Biochemist: One leucine on this target, an anti-sigma factor from Nocardia, meets our minibinder through both its side chain and its backbone. The target sequence is: MGVRVPADHRHLTMLRGITETALLLAEFALDEVTDLQVAIDEVVTGLVDAAIDGSTIACDLTVDRGRVAVCVSGTAGTRDVIDRNGLGWHVIRTITGTPIANIGGFDIMSGGYPVSVEFVRETGDRSR

The binder starts as: SEEMEEFADYLFELADDQAVRYAAFAKENGGTPPIGDKPMHTEADVRRGLYEMVRKIIRAVAQ

Here is the predicted structure of the unmutated complex.
Amino acid sequence: MGVRVPADHRHLTMLRGITETALLLAEFALDEVTDLQVAIDEVVTGLVDAAIDGSTIACDLTVDRGRVAVCVSGTAGTRDVIDRNGLGWHVIRTITGTPIANIGGFDIMSGGYPVSVEFVRETGDRSR
Amino acid sequence: SEEMEEFADYLFELADDQAVRYAAFAKENGGTPPIGDKPMHTEADVRRGLYEMVRKIIRAVAQ
């Protein structure tokens, strides 16, 4: 399942609603949904802050029994979009364990740097 | 720290907003997902559970 919104803070509330609903319908526990939503919010906020004008943020969720893979992507105006020493990255790491950030070389077609952040969360047990 | 306080403020605002959305989801879908193994029935119950969750996140990040 994928969602694309303009890279604009005004659209973040809609993105949150869509991702939360998808996780709730996949029957994740509320504490799992909240953890994942905090991680997504941190990534999305960072990407929107660095985004070039007119770009989009894509959030892709792949839900498989007891597992969700998240990929958030966008186009940044700087290579320094991911601050691995910052609080935001620390929050993401704390919640997800092993997030992976990829920053590509300057893309002439978009006028910016392609960036993605990926993480996987495995829920312990949905039978509880 | 000031940055940590701003993060905590964000988390509680998120929890307040989520309590409303989760209660609406429950009304539409015949129940909430649990927090842990506790089913939630009211917005007040959901809010209380989310606040506990927020406190856990804050402690984990502060370490």
């Amino acid at each position: 399942m994928g969602v694309r919104v303009p890279a604009d803070h005004r659209h973040l509330t809609m993105l949150r609603g869509i991702t939360e609903t998808a996780l709730l319908l996949a029957e994740f526990a509320l504490d799992e949904v909240t953890d994942l939503q905090v991680a997504i919010d941190e990534v999305v906020t960072g990407l929107v802050d660095a985004a070039i004008d007119g770009s989009t943020i894509a959030c892709d969720l792949t839900v498989d029994r007891g597992r969700v893979a998240v990929c958030v992507s966008g186009t940044a105006g700087t290579r320094d979009v991911i601050d691995r020493n910052g609080l935001g990255w620390h929050v993401i790491r704390t919640i997800t364990g092993t997030p992976i950030a990829n920053i590509g070389g300057f893309d002439i077609m978009s006028g910016g740097y392609p960036v993605s952040v990926e993480f996987v969360r495995e829920t312990g047990d949905r039978s509880r | 720290s000031e940055e940590m306080e701003e993060f905590a403020d964000y988390l509680f605002e998120l929890a307040d907003d989520q309590a409303v959305r989760y209660a609406a989801f429950a009304k539409e879908n015949g129940g909430t997902p649990p927090i842990g193994d506790k089913p939630m029935h009211t917005e007040a119950d959901v809010r209380r559970g989310l606040y506990e969750m927020v406190r856990k996140i804050i402690r984990a990040v502060a370490q």

What are the comparisons based on?

Structural biologist: Every structure is predicted, and every shift in binding is computed rather than measured. That leucine is Leu30, on a largely helical surface that the binder covers with two helices and a short strand.

Biochemist: Would M53H make a stronger or a weaker candidate?

Structural biologist: Much stronger, by prediction, so it becomes the parent sequence. Met53, on the binder's second helix, rests against the target's Asp31, Thr34 and Asp35. Histidine stays there and adds hydrogen bonds to Asp35 and the Asp31 backbone. A polar ring probably suits this acidic patch better than a greasy chain.

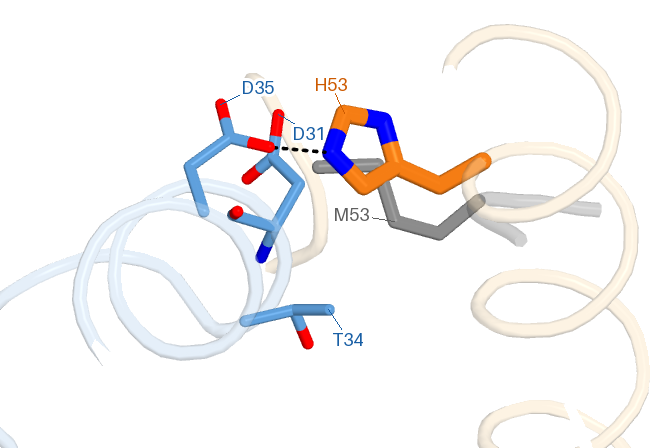
M53H beside Asp31, Thr34 and Asp35, with the old side chain gray, the new one orange and target residues blue. The close-ups each come from a single predicted structure, whose polar contacts are dashed; a bond that most other predictions lack is treated as absent in the text.

Biochemist: What happens to affinity with M4Q/I57E?

Structural biologist: Predicted affinity falls sharply. In the parent, the binder's Met4 touches the target's Leu87, while its Ile57 grazes target Thr34, Asp35 and Ile95. The variant cannot be placed reliably, so repulsion between the new glutamate and Asp35 is only a guess.

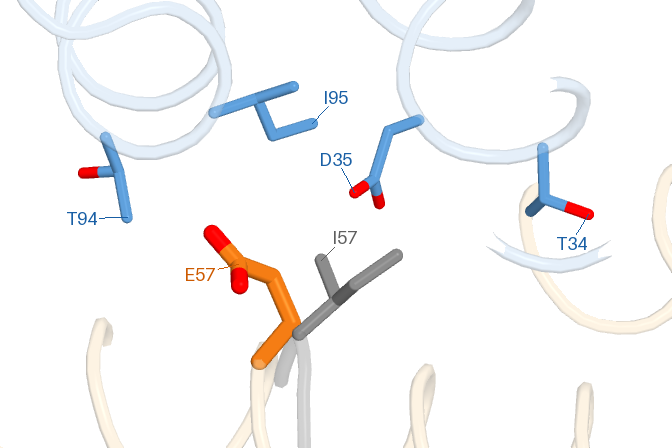
I57E, overlaid on the earlier design's pose, near target Thr34, Asp35, Thr94 and Ile95.

Biochemist: With I35H/L50H, would the binder hold on more firmly?

Structural biologist: No, less firmly in the model. Both positions still touch the target's Leu30, and His35 even adds a hydrogen bond to target Asp31, but binder Gln18 stops nestling against target Thr34. Polar rings may be poorer neighbours for leucine than the aliphatic chains they replace.

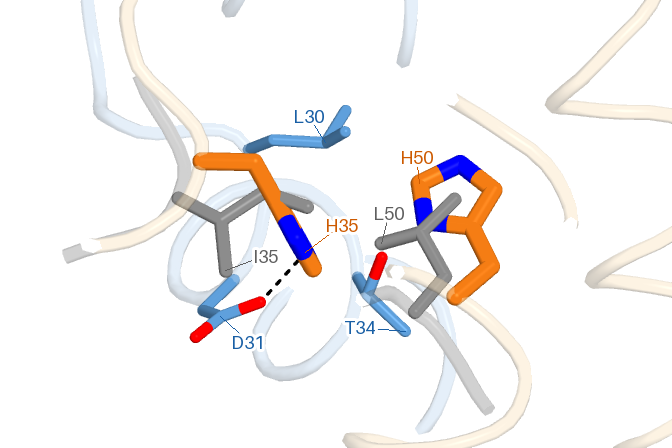
I35H/L50H with target Leu30, Asp31 and Thr34.

Biochemist: Would H53Y/I57H be preferred over the parent sequence?

Structural biologist: No, the parent is predicted to bind far better. The variant gives up the histidine that bonds to the target's Asp31 and Asp35, and puts a ring at neighbouring position 57. Crowding is plausible, but there is no trustworthy bound arrangement to inspect.

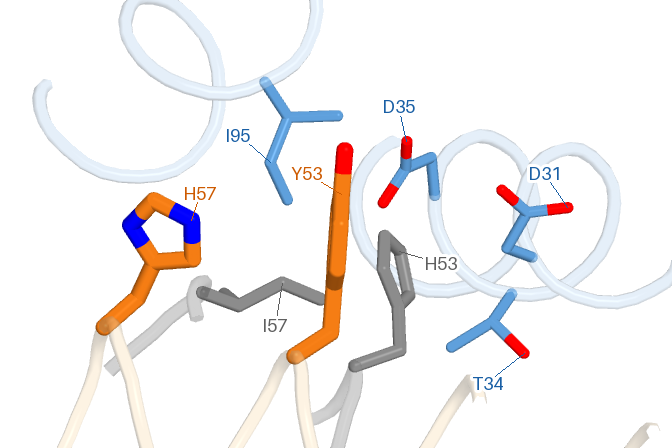
H53Y/I57H, overlaid on the earlier design's pose, with target Asp31, Thr34, Asp35 and Ile95.

Biochemist: Is Y22F worth synthesizing for tighter binding?

Structural biologist: Likely yes: predicted binding improves, and the change is carried forward. In the parent, Tyr22 on the binder's first helix contacts only the target's Leu30. Phenylalanine also lies against Glu20, Leu24 and Val33, as tyrosine does in the starting design. Dropping the hydroxyl may help the ring settle into this mostly nonpolar patch.

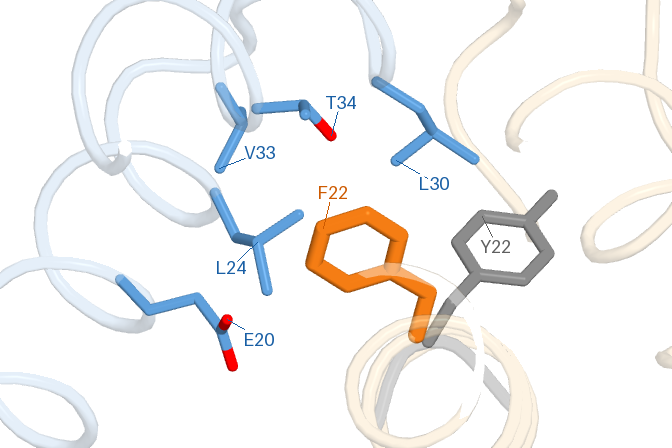
Y22F among target Glu20, Leu24, Leu30, Val33 and Thr34.

Biochemist: Does D37N lose affinity?

Structural biologist: No, computed affinity is preserved, and the parent stays. Asp37, in a binder loop, forms a salt bridge with the target's Arg126, whereas asparagine finds no lasting partner. That bridge seems to contribute little, as is common when water competes for the charges.

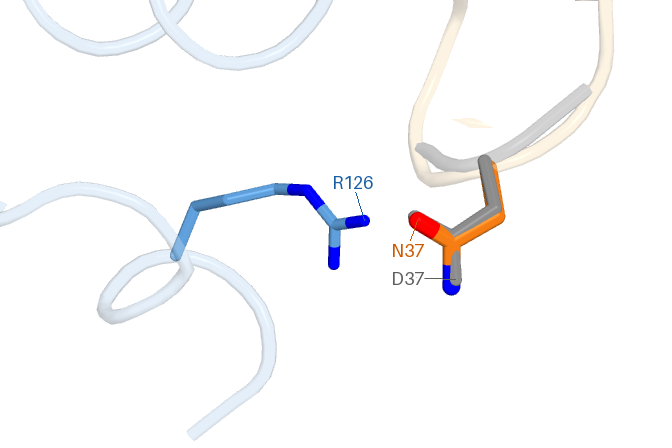
D37N and target Arg126.

Biochemist: Is L50F/I57Y a stronger or a weaker candidate?

Structural biologist: Far weaker, the prediction says. The binder's Leu50 sits against target Leu30, and its Ile57 brushes target Asp35 and Ile95. The aromatic replacements may be too bulky, but without a dependable model of the complex, neither can be singled out.

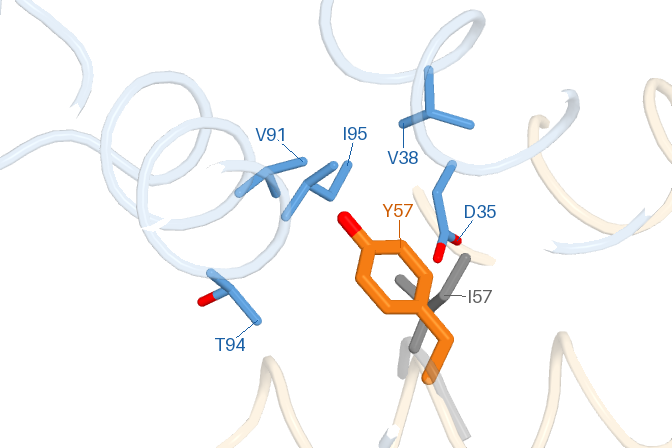
I57Y with target Asp35, Val38, Val91, Thr94 and Ile95.

Biochemist: What does E3D do to affinity?

Structural biologist: It holds steady in the model, and the change is not kept. Glu3, near the binder's amino terminus, leans on the target's Leu87, which the shorter aspartate hardly reaches. That contact appears dispensable.

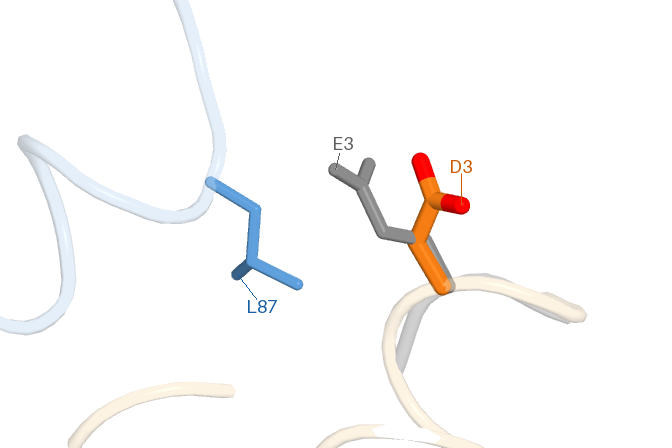
E3D beside target Leu87.

Biochemist: Would I35V give a firmer hold?

Structural biologist: No, the expected hold is about the same, so isoleucine stays. Valine keeps this strand position's contacts with the target's Leu30 and Asp31, suggesting that a smaller branched chain is enough.

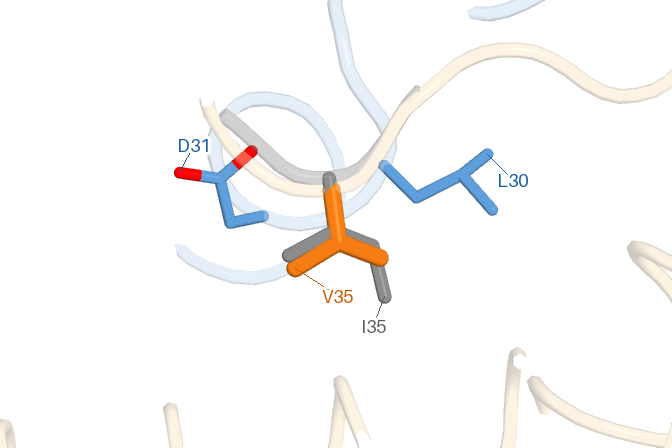
I35V beside target Leu30 and Asp31.

Biochemist: Would P33L/V46I be preferred over the parent?

Structural biologist: Yes, it is predicted to bind better, and both changes join the parent sequence. Position 33 on the strand and position 46 on the second helix touch the target's Leu30 before and after, while binder Pro34 gains contact with target Ala29. Larger aliphatic chains may enclose Leu30 more snugly, though this round cannot divide the credit.

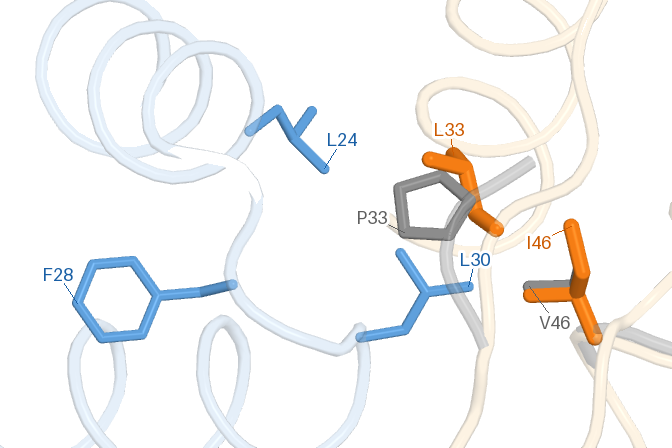
P33L/V46I with target Leu24, Phe28 and Leu30.

Biochemist: Is F7R worth making if I want tighter binding?

Structural biologist: Probably not; modelled binding looks unchanged, and the parent stands. The binder's Phe7 covers the target's Val38 and Val91. Arginine instead lies along target Leu87 and forms a salt bridge with Glu42, apparently an even trade.

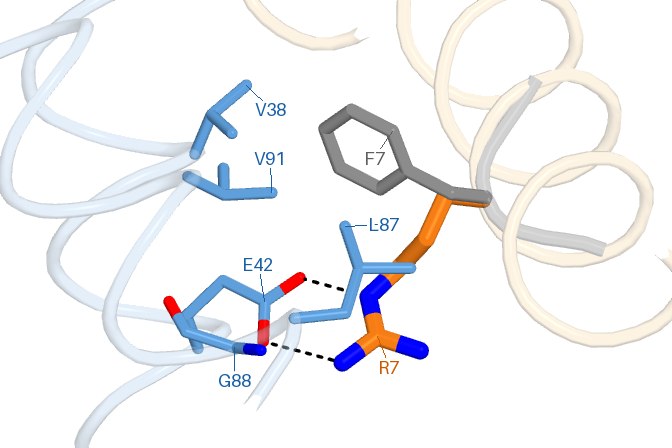
F7R among target Val38, Glu42, Leu87, Gly88 and Val91.

Biochemist: Does F22W/I57Y lose affinity?

Structural biologist: Yes, the predicted loss is large. Tryptophan keeps phenylalanine's partners, reaches the target's Thr34 and hydrogen-bonds to its Glu20. Tyrosine goes beyond isoleucine's light touch, bonding to target Asp35 and pressing on Val38 and Ile95. However, binder Gln18 loses its hydrogen bond to Glu20, and neither it nor binder Arg21 still packs there. The new contacts may come at the expense of better ones.

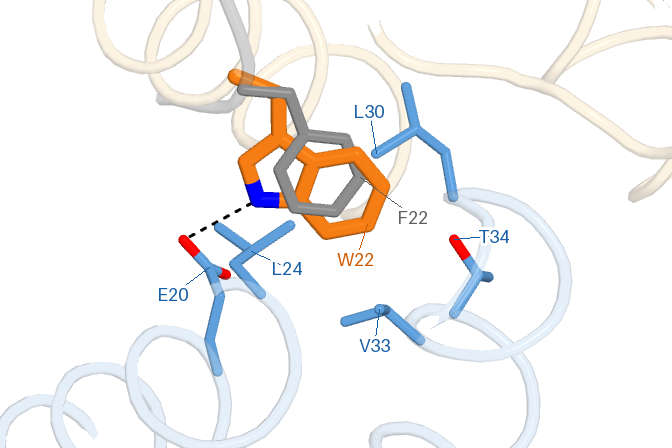
F22W among target Glu20, Leu24, Leu30, Val33 and Thr34.

Biochemist: Would Y10T/L14W be stronger or weaker?

Structural biologist: Much weaker, as modelled. On the binder's first helix, Tyr10 touches the target's Val38 and hydrogen-bonds to its Asp41, while threonine makes no stable contact. Tryptophan abandons leucine's partner, target Arg16, for Gln37, Val38 and Asp41, and binder Gln18 loses packing against target Glu20 and Thr34. The new ring seems not to make up for these losses.

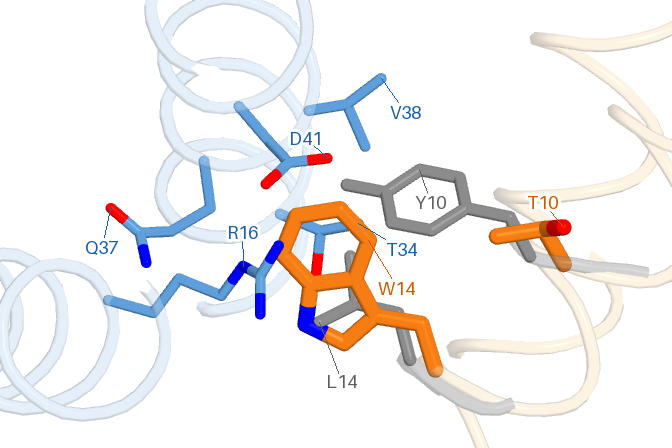
Y10T/L14W with target Arg16, Thr34, Gln37, Val38 and Asp41.

Biochemist: How does affinity respond to A60L?

Structural biologist: It stays level by prediction, so alanine remains. The binder's Ala60 skims the target's His90 and Thr94, and leucine reaches Ser127 instead. That residue lies near the target chain's end, perhaps too mobile to offer much.

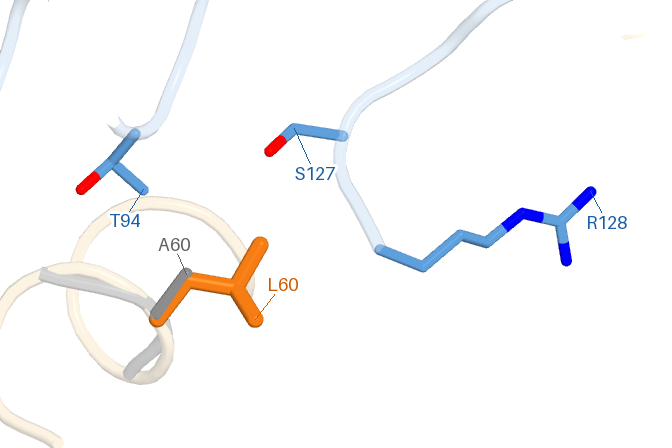
A60L with target Thr94, Ser127 and Arg128.

Biochemist: Would the binder grip more firmly with L11K?

Structural biologist: No, the computed grip is far looser. Lysine keeps leucine's contact with the target's Val38 and adds a salt bridge to Asp35, but binder Met4, Gln18 and His53 lose packing on target Leu87, Glu20 and Thr34, respectively. Burying a charge here probably costs more than the bridge repays.

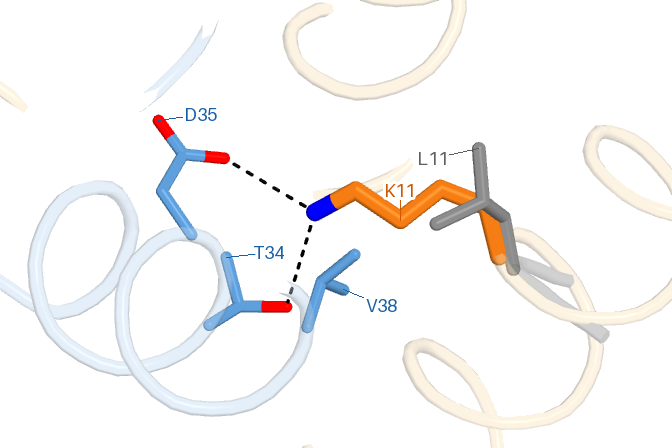
L11K beside target Thr34, Asp35 and Val38.

Biochemist: Would I35R be preferred over the parent sequence?

Structural biologist: No, the parent is expected to bind better. Arginine leaves isoleucine's place against the target's Leu30 and Asp31 and only grazes Glu27 and Ala29. The binder's Arg21 and Phe22 also lose packing on target Glu20, with Arg21 now near the like-charged target Arg16. Uncovering Leu30 may be part of the cost.

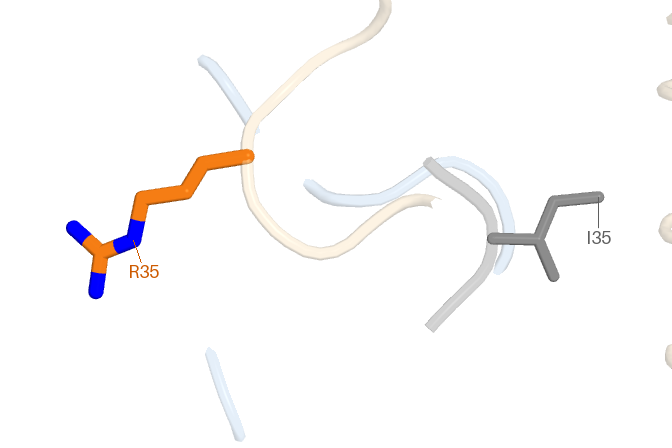
I35R, with the old binder overlaid on the new pose and no target residue near enough to draw.

Biochemist: Which design comes out best overall?

Structural biologist: The one carrying Y22F/P33L/V46I/M53H, with a confidently modelled interface and far better predicted binding than the start: SEEMEEFADYLFELADDQAVRFAAFAKENGGTLPIGDKPMHTEADIRRGLYEHVRKIIRAVAQ

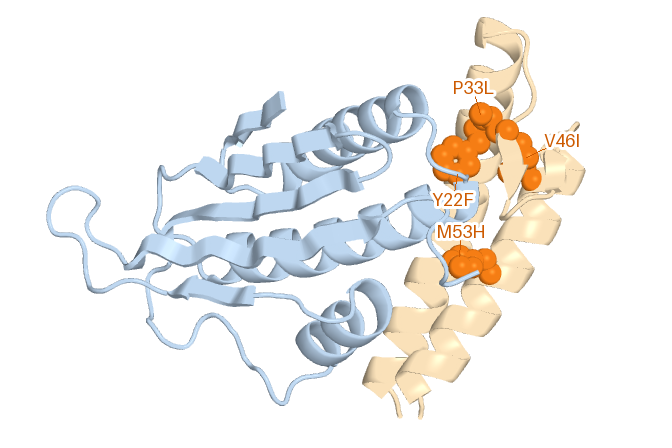
The final complex, with the target pale blue, the binder pale orange and side chains that differ from the start as orange spheres.

Biochemist: So what does this target want from a binder?

Structural biologist: The predictions favor a nonpolar collar around its Leu30: phenylalanine at binder position 22 and aliphatic chains at 33, 35, 46 and 50, with Pro34 pairing backbone to backbone. They favor polar partners for the target's acids: His53 for Asp31 and Asp35, Tyr10 for Asp41, and Gln18 and Arg21 for Glu20, although only the histidine's benefit is isolated. Binder positions 3, 7, 37 and 60 tolerate the substitutions tried.

They disfavor lysine in place of the binder's Leu11 and arginine at 35. Keeping Ile57 also looks prudent, since every variant with a charged or aromatic residue there fares far worse, though always alongside another change. Above all, the predictions argue against adding a hydrogen bond or salt bridge that disturbs the packing already in place.